# Reading an antibody interface on a bacterial four-helix bundle

A lysine with glutamates close by marks this site on the target, a bacterial four-helix bundle protein. The starting binder, an antibody Fv, meets that lysine with acidic heavy-chain residues, while its light chain rests on a more hydrophobic patch.

Target sequence: MAAITRFEDILAWQKGRELTQLIYRCSRQDDFARDFALKDQIRRASISITSNIAEGFERDGNKEFVQFLSHAKASCGEVRSQLYVAYDERYLDEPEFEDLQNKCREISRLINGFINYLNKSDFRGRKYIRELREPYMVDSQIC

Starting Fv: VH: QVQLVQSGAEVKKPGASVKVSCKAFGYTSTSSDIHWVRQAPGQGLEWVGWISLSYGFKNYAQKFQGRVTMTRDTSISTAYMELSRLRSDDTAVYYCAREDPVVIAFLIWGQGTMVTVSS VL: DIQMTQSPSSVSASVGDRVTIACRASESFLININWYQQRPGKAPQLLIYADDKLQSGVPSRFSGSGSGTDFTLTINSLQPEDFATYYCQQAFLTPVTFGGGTKLEIK

The two are predicted to dock like this:
Amino acid sequence: MAAITRFEDILAWQKGRELTQLIYRCSRQDDFARDFALKDQIRRASISITSNIAEGFERDGNKEFVQFLSHAKASCGEVRSQLYVAYDERYLDEPEFEDLQNKCREISRLINGFINYLNKSDFRGRKYIRELREPYMVDSQIC
Amino acid sequence: QVQLVQSGAEVKKPGASVKVSCKAFGYTSTSSDIHWVRQAPGQGLEWVGWISLSYGFKNYAQKFQGRVTMTRDTSISTAYMELSRLRSDDTAVYYCAREDPVVIAFLIWGQGTMVTVSS
Amino acid sequence: DIQMTQSPSSVSASVGDRVTIACRASESFLININWYQQRPGKAPQLLIYADDKLQSGVPSRFSGSGSGTDFTLTINSLQPEDFATYYCQQAFLTPVTFGGGTKLEIK
Repeated sequence: MAAITRFEDILAWQKGRELTQLIYRCSRQDDFARDFALKDQIRRASISITSNIAEGFERDGNKEFVQFLSHAKASCGEVRSQLYVAYDERYLDEPEFEDLQNKCREISRLINGFINYLNKSDFRGRKYIRELREPYMVDSQIC
Repeated sequence: QVQLVQSGAEVKKPGASVKVSCKAFGYTSTSSDIHWVRQAPGQGLEWVGWISLSYGFKNYAQKFQGRVTMTRDTSISTAYMELSRLRSDDTAVYYCAREDPVVIAFLIWGQGTMVTVSS
Repeated sequence: DIQMTQSPSSVSASVGDRVTIACRASESFLININWYQQRPGKAPQLLIYADDKLQSGVPSRFSGSGSGTDFTLTINSLQPEDFATYYCQQAFLTPVTFGGGTKLEIK
């Protein structure tokens, strides 16, 4: 049985989803909410993290998956850079800024580990997890 | 500096529910990711799931999906894990642990909560 | 699920010995194999993270190594306080998984 059956089980995706939620909450506040350009850019970049992980997972090749993971990592870097702008404009205090920076770094490290895994792993071959199980299996069916 | 303190031991009958608390002390971050790990007597460590203490985002191991509920109360910096329809094989020490996002590991652990399920 | 297979399940050794504990992942990873020490009746404590990096305050006699699917924890010059159970962990995919543990008994 293959180890990965759904992109929701990828920790990088879960942490990216958390980061996106945090970005939306922060950018909904006061002066940050009024900075439409930064708000739209950082929200789009944060969504792209999880979208690229999910799209890469749904592709049929490890090489394609690595390409999408590289885009996800780039989007994570975009968020991390844009957080400096939010901090300089005082939309974030220092503890909030450092926490979000660390979450971006964590996601980037997790994505890198996954890229290295895929580059070294060829034993999964044409047995991609989707083909061994129905896509979008309801969690309760496993329990 | 950061410390996790868990609620006391529980004895339950099969079919009941248990709710374990994990309170964070010794401030720092407004965002903490709390993992729950259990250990049956003489056995290894088994991951149950995680919850964001600050924001409530959560993920459960499939094995526990439908039986576990993780919640939090940000006003008292406390995470909760509730396990329902208890069976004798749910007898274990339940730990909460704080993930450190730099090292991507469970750096700070609670003292553990013994949950005994017996007839 | 990623399975972590630890060996041996127990080992007896003398103070001063060199002990090596193996951990094999069912899937290859380059980072995020962590090692924990658990003393009887206590919560686990982090020893090694990211395969080979020593956590602050951990004695230098502990070291981690490995790559791909095969990882080791080495204790050089075993001390009496090293009596404990040791667990490897992957935190890359959920469920997060631990090895079955290695109980180190000091003769």

All structures here are computed, and the effect of each swap is inferred from a model's assessment of the interface, not measured. Binder residues carry HC (heavy chain) or LC (light chain), and residues with no prefix are the target's. Numbering runs sequentially along each chain, not by an antibody scheme. Each candidate is built on and compared with the template, the best design so far.

## LC Leu30→Gln + LC Thr94→Asn

LC Leu30 has no steady target contact, while LC Thr94 hydrogen-bonds to Gln14 and the backbone of Asp9. Are glutamine and asparagine in their places an upgrade?

No, they are a large predicted downgrade, and the starting Fv stays the template. The candidate cannot be placed reliably on the target. Disturbed hydrogen bonding at LC 94 is a plausible cause, but neither swap is tested alone.

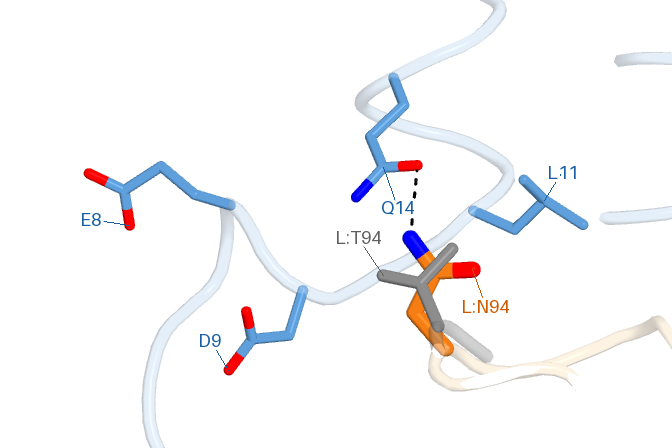
LC Thr94→Asn, with the old side chain gray, the new one orange, and target residues Glu8, Asp9, Leu11 and Gln14 blue. In every panel, a dashed line is a polar contact in that particular model; a bond that most other predictions lack is treated as absent in the text.

## HC Ile104→Asn

HC Ile104, in CDR-H3, lies against Glu106 and Leu110. Is asparagine a gain-of-affinity swap?

No, predicted affinity falls. No dependable binding geometry emerges, but a polar amide is probably a poor partner for the hydrocarbon of Leu110.

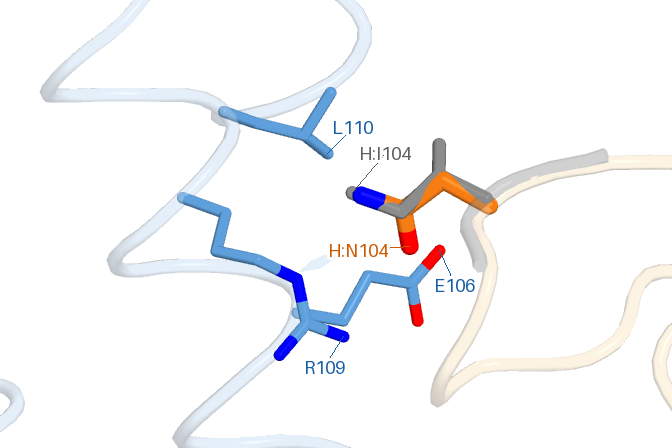
HC Ile104→Asn beside Glu106, Arg109 and Leu110.

## HC Tyr55→Ser

HC Tyr55, in CDR-H2, leans on Leu22 and Arg25. How is binding affected by shrinking it to serine?

Very positively, in the prediction, and this candidate becomes the template. The serine touches Leu22 and hydrogen-bonds to Glu18, while HC Ser54 gains a hydrogen bond to Lys103. A small hydroxyl side chain likely lets the loop settle against these charged residues more closely than the ring allows.

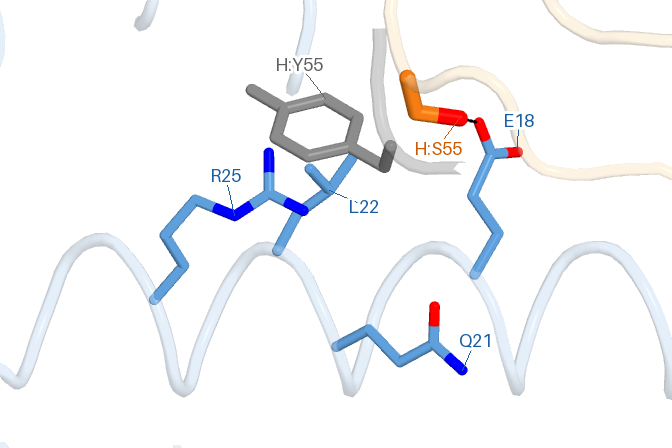
HC Tyr55→Ser with Glu18, Gln21, Leu22 and Arg25.

## HC Pro101→Asp + LC Ser28→Ile

HC Pro101 rests on Glu106, and LC Ser28 has no regular partner. With aspartate and isoleucine there, does the binder attach better?

No, it is predicted to attach less well, so both swaps are dropped. The aspartate only grazes Glu106, and the isoleucine only brushes Tyr117 and Arg126. The binder shifts, bringing LC Ile31 onto Tyr117 and taking LC Phe92 off Leu110. Repulsion between the new acid and Glu106 may contribute, though either swap could be responsible.

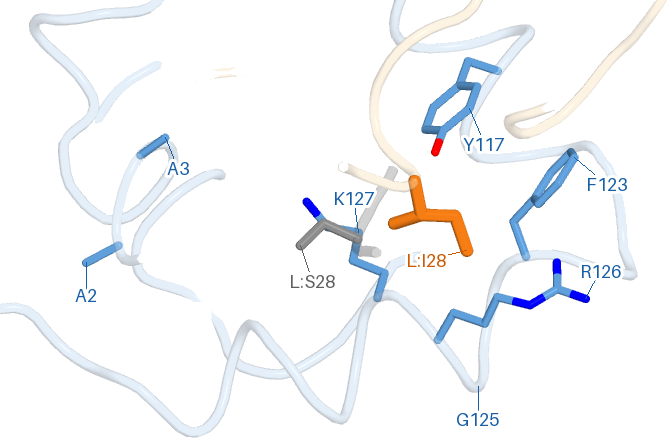
LC Ser28→Ile near Tyr117, Phe123 and Arg126.

## HC Pro101→Tyr + LC Asn32→Ile

HC Pro101 still sits on Glu106, and LC Asn32 just reaches Gly113. Does changing them to tyrosine and isoleucine reduce binding?

No, predicted binding increases, and both swaps enter the template. The tyrosine lies along Glu106 and Arg109, and the isoleucine meets Tyr117. As the binder repositions, LC Phe29 reaches Thr5 and the LC Leu30 backbone hydrogen-bonds to Tyr117, while LC Leu93 leaves Ile4. Broader packing by both chains probably helps, but the credit cannot be divided.

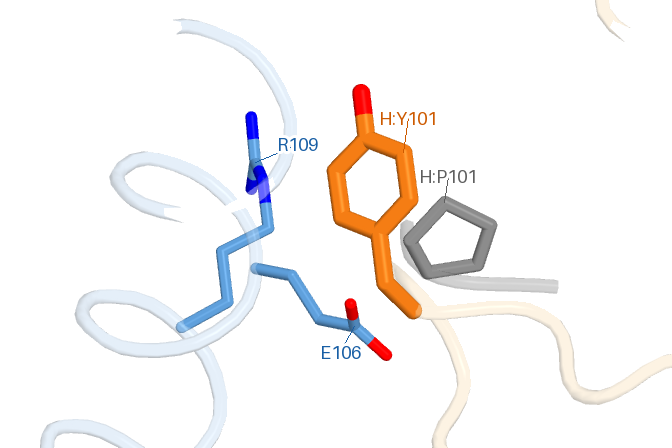
HC Pro101→Tyr beside Glu106 and Arg109.

## HC Glu99→Leu

HC Glu99, in CDR-H3, forms a salt bridge with Lys15 but also sits near the like charge of Glu106. Does a leucine variant bind less or more avidly?

More avidly, by prediction, and it becomes the template. The leucine makes only glancing contact with Leu11, but HC Tyr101 now reaches Lys15 and Leu110, and LC Phe29 reaches Ile10. Removing a charge near Glu106 while keeping similar bulk seems to be worth more than the salt bridge.

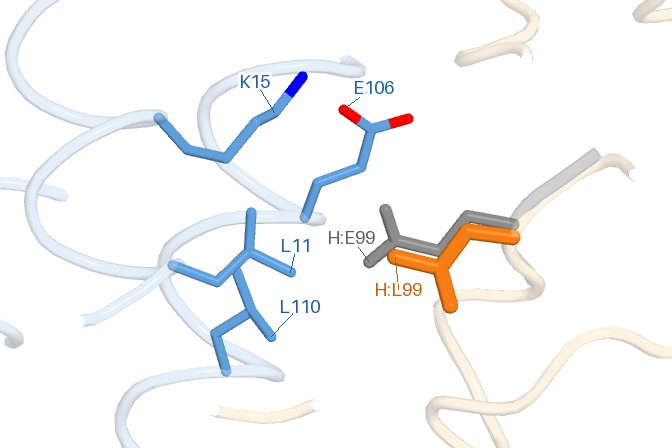
HC Glu99→Leu among Leu11, Lys15, Glu106 and Leu110.

## HC Val102→Glu

HC Val102 sits against Arg109. Is glutamate an upgrade here?

No, it is a predicted sideways move, and the template keeps valine. The glutamate hardly touches Arg109 and forms no salt bridge, a reminder that neighbouring opposite charges need not pair.

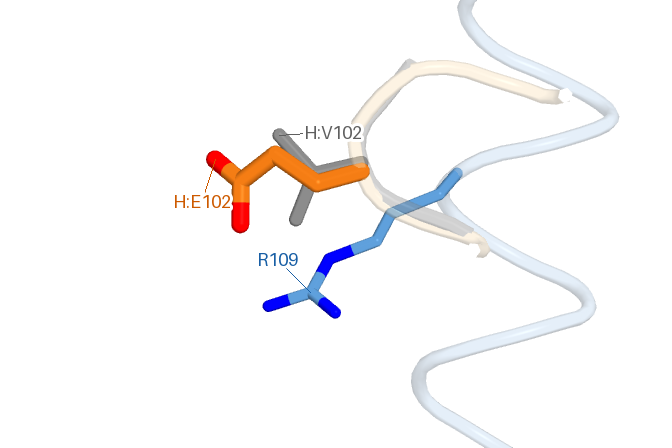
HC Val102→Glu next to Arg109.

## HC Asp33→Ser + LC Phe29→Ile

HC Asp33 makes a salt bridge with Lys15, close to Glu18 and Glu106. LC Phe29 nestles among the target's Thr5, Ile10, Phe57, Phe65 and Phe114. Do serine and isoleucine bring a gain in affinity?

No, computed affinity drops, and the template stands. The serine hydrogen-bonds to Lys15, the isoleucine finds no lasting contact, and the binder shifts. Despite some new contacts elsewhere, HC Tyr101 leaves Lys15 and LC Phe92 leaves Leu110. The cost may come from vacating the aromatic patch, losing the salt bridge, or both.

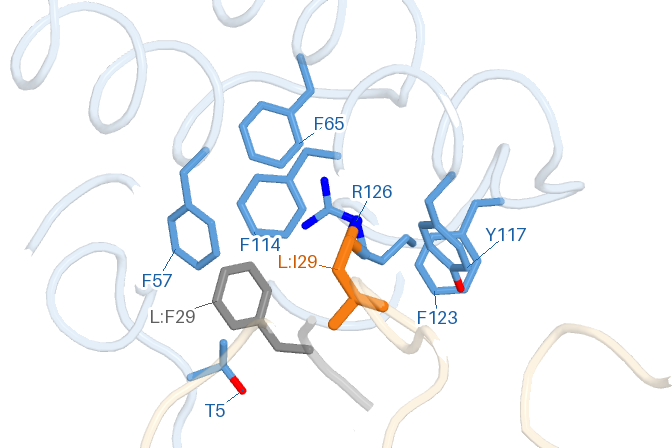
LC Phe29→Ile with the target's Thr5, Phe57, Phe65 and Phe114.

## LC Phe92→Met + LC Leu93→Ile

In CDR-L3, LC Phe92 covers Leu110 and Gly113 and pairs backbone to backbone with Leu11, while LC Leu93 touches Thr5 and Ile10. How is binding affected by methionine and isoleucine?

It isn't, really, in the model, and neither is kept. The methionine retains the backbone bond and contacts Leu110 and Phe114. The isoleucine adds Asp9 to the old partners, while LC Leu30 loses Ile10. One set of hydrophobic side chains apparently stands in for the other.

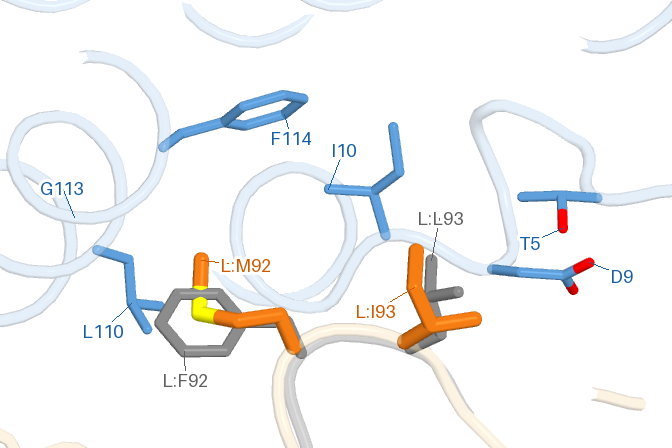
LC Phe92→Met + LC Leu93→Ile against Thr5, Asp9, Ile10, Leu110, Gly113 and Phe114.

## HC Phe57→Tyr

HC Phe57 lies along a helix, across Gln14, Arg17, Glu18 and Gln21. Does the binder attach better with tyrosine?

No, it is expected to attach about as before, so the template is unchanged. The ring covers the same residues, and its hydroxyl appears to add little.

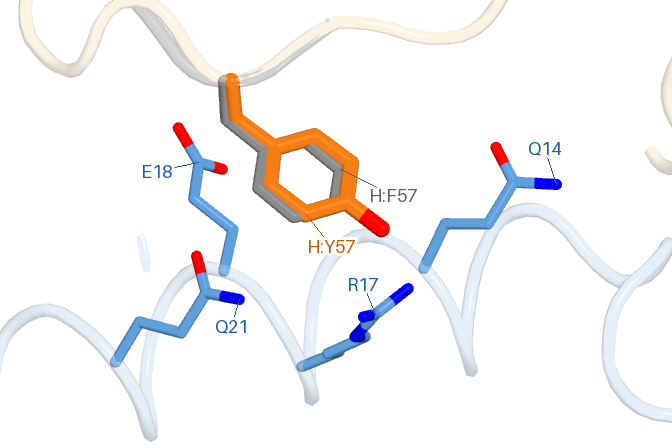
HC Phe57→Tyr over Gln14, Arg17, Glu18 and Gln21.

## LC Leu30→Ile

LC Leu30 now contacts Ile10, Phe114 and Tyr117, with its backbone hydrogen-bonded to Tyr117. Does isoleucine reduce binding?

No, predicted binding holds, though the swap is not adopted. Isoleucine gives up Ile10 but keeps the rest, and HC Asn59 picks up Gln14. Either aliphatic shape seems adequate.

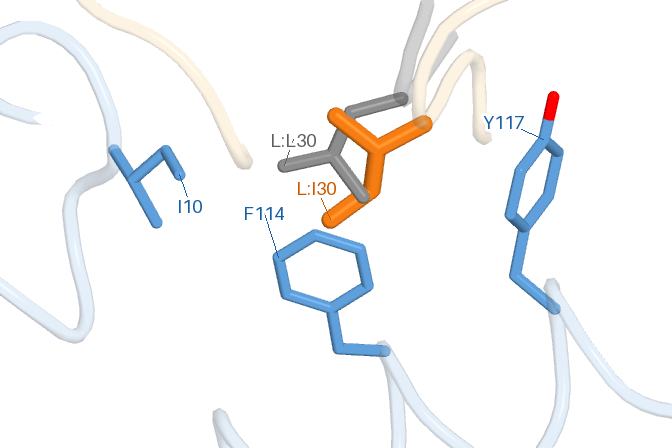
LC Leu30→Ile beside Ile10, Phe114 and Tyr117.

## LC Leu93→Val

LC Leu93 rests on Thr5 and Ile10. Does the shorter valine variant bind less or more avidly?

About equally, as modelled, and leucine stays. Valine trades Ile10 for Asp9, and LC Thr94 gains a hydrogen bond to the Asp9 backbone. These small changes may cancel out.

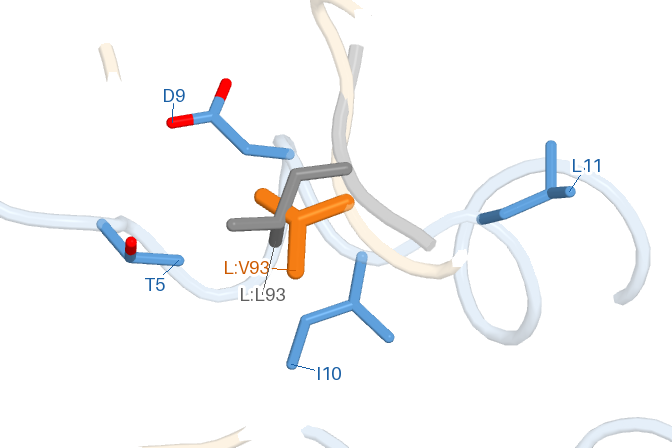
LC Leu93→Val with Thr5, Asp9, Ile10 and Leu11.

## HC Leu99→Gly + LC Asp51→Ile

HC Leu99 only skims Leu11, while LC Asp51, in CDR-L2, forms a salt bridge with Lys120. Are glycine and isoleucine an upgrade?

No, the predicted downgrade is large, and both are discarded. Neither new residue keeps hold of the target. HC Phe57 loses Gln14, LC Phe29 loses Ile10, and LC Phe92 exchanges Leu110 for Phe114. The missing salt bridge may matter, and glycine may leave CDR-H3 poorly supported, but this candidate cannot separate the two.

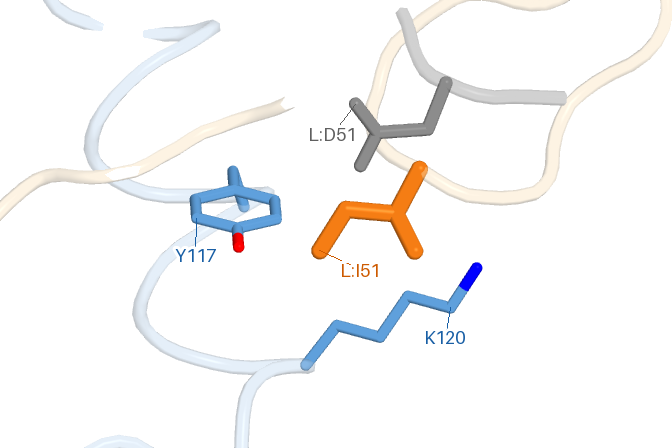
LC Asp51→Ile near Tyr117 and Lys120.

## LC Ile31→His

LC Ile31, in CDR-L1, makes only light contact with Tyr117. Is histidine a gain-of-affinity swap?

No, predicted affinity is essentially unchanged, and isoleucine remains. Histidine is just as peripheral. LC Phe29 loses Ile10 and Phe114, and the contacts do not explain why that costs so little.

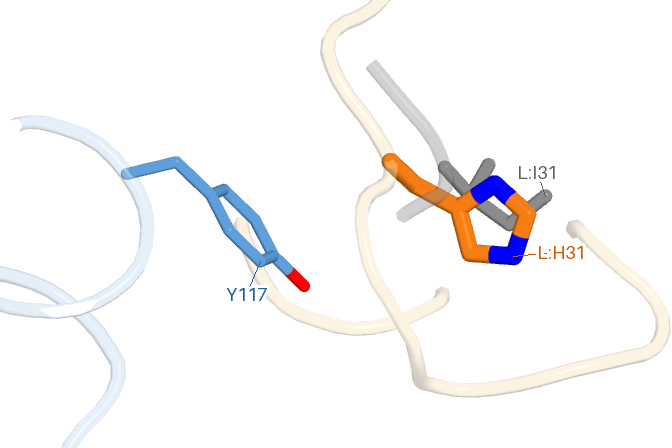
LC Ile31→His next to Tyr117.

## HC Trp50→Tyr + LC Ile31→Val

HC Trp50 presses on Leu11 and Lys15 and hydrogen-bonds to Gln14, while LC Ile31 brushes Tyr117. With tyrosine and valine, does the binder attach better?

No, modelled attachment is about as before, and the template stands. Tyrosine keeps Leu11 and the bond to Gln14, although both it and HC Tyr101 lose touch with Lys15. Valine still brushes Tyr117. An aromatic side chain that can hydrogen-bond may be enough at HC 50.

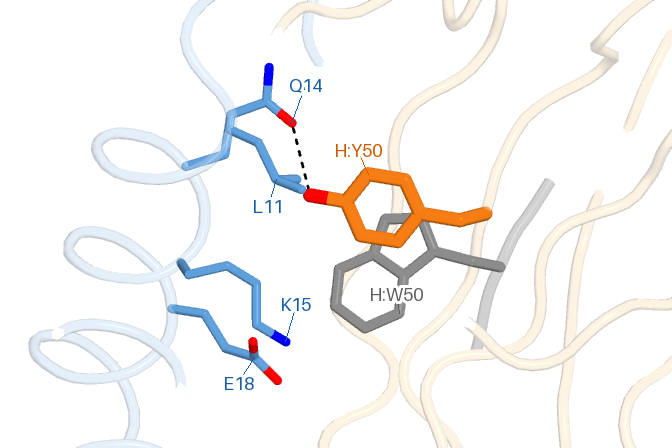
HC Trp50→Tyr among Leu11, Gln14, Lys15 and Glu18.

## LC Ile31→Val

LC Ile31 sits at the edge of Tyr117. Does valine on its own reduce binding?

No, binding is predicted to hold, with no change of template. The contact stays marginal. This also suggests that HC Trp50→Tyr is close to neutral itself, with no large effect masked by its partner.

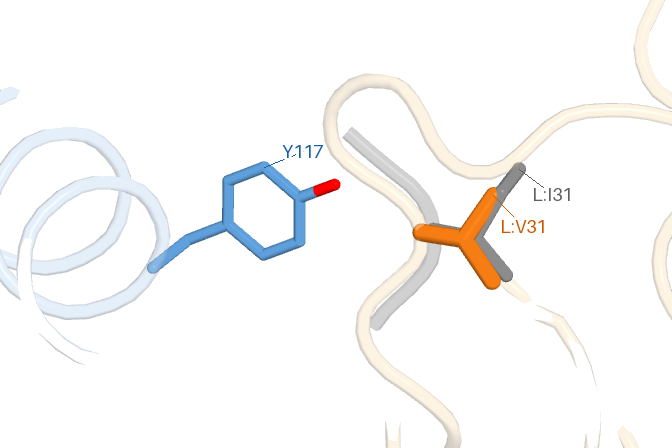
LC Ile31→Val beside Tyr117.

## HC Phe57→Leu + LC Phe29→Leu

HC Phe57 spans Gln14, Arg17, Glu18 and Gln21, and LC Phe29 contacts the target's Thr5, Ile10, Phe57, Phe65 and Phe114. Does replacing both rings with leucine reduce binding?

Yes, predicted binding falls, and the template keeps its rings. HC Leu57 reaches only Glu18. LC Leu29 holds Thr5 and the target's Phe57 and adds Tyr128, but loses the rest. Leucine probably cannot cover these surfaces as a flat ring does, though each swap's share is unknown.

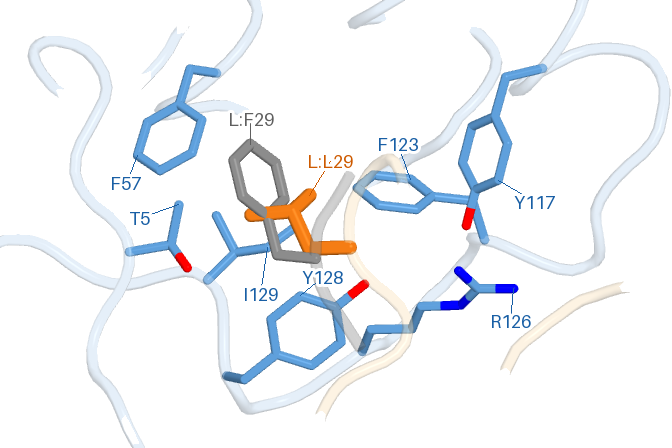
LC Phe29→Leu with the target's Thr5, Phe57, Tyr117 and Tyr128.

## Which swaps are carried forward?

The best design carries HC Tyr55→Ser + HC Glu99→Leu + HC Pro101→Tyr + LC Asn32→Ile, and is predicted to bind far better than the starting Fv.

Its sequence: VH: QVQLVQSGAEVKKPGASVKVSCKAFGYTSTSSDIHWVRQAPGQGLEWVGWISLSSGFKNYAQKFQGRVTMTRDTSISTAYMELSRLRSDDTAVYYCARLDYVVIAFLIWGQGTMVTVSS VL: DIQMTQSPSSVSASVGDRVTIACRASESFLIIINWYQQRPGKAPQLLIYADDKLQSGVPSRFSGSGSGTDFTLTINSLQPEDFATYYCQQAFLTPVTFGGGTKLEIK

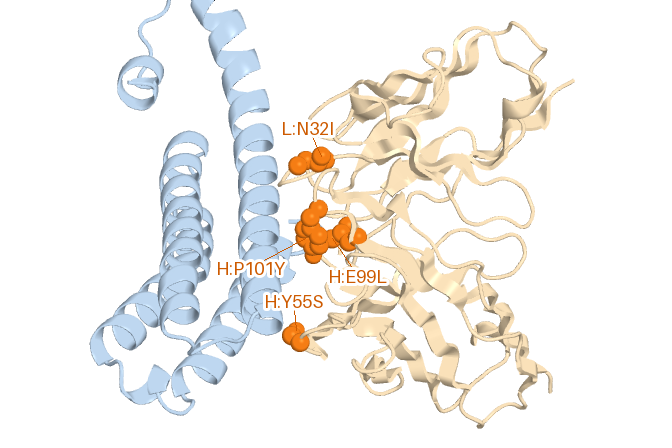
The whole final complex, with the target pale blue, the binder pale orange and side chains that differ from the start as orange spheres.

## What does this target want from a binder?

On the charged face, the predictions favor small hydroxyl side chains in CDR-H2, where HC Ser52, HC Ser54 and HC Ser55 between them hydrogen-bond to the target's Glu18, Asp99 and Lys103. They also favor designs with aromatic rings at HC 50, HC 57 and HC 101, leucine over glutamate at HC 99, and a hydrophobic HC 104 against Leu110. HC Asp33 and LC Asp51 supply salt bridges to Lys15 and Lys120, though neither is tested alone.

On the hydrophobic patch, the favored design places phenylalanine at LC 29 among the target's rings and aliphatic residues at LC 30 and LC 32 against Tyr117. LC 92 and LC 93 accept the similar nonpolar side chains tried, while the backbones of LC 92 and LC Thr94 pair with Leu11 and Asp9. LC 31 and HC 102 appear tolerant.

The predictions argue against a bulky ring at HC 55 and a polar amide at HC 104. With less certainty, because the evidence comes from paired swaps, they also discourage an acid at HC 101, glycine at HC 99, disturbing LC Thr94, removing either salt bridge, and trading the rings at HC 57 and LC 29 for aliphatic side chains.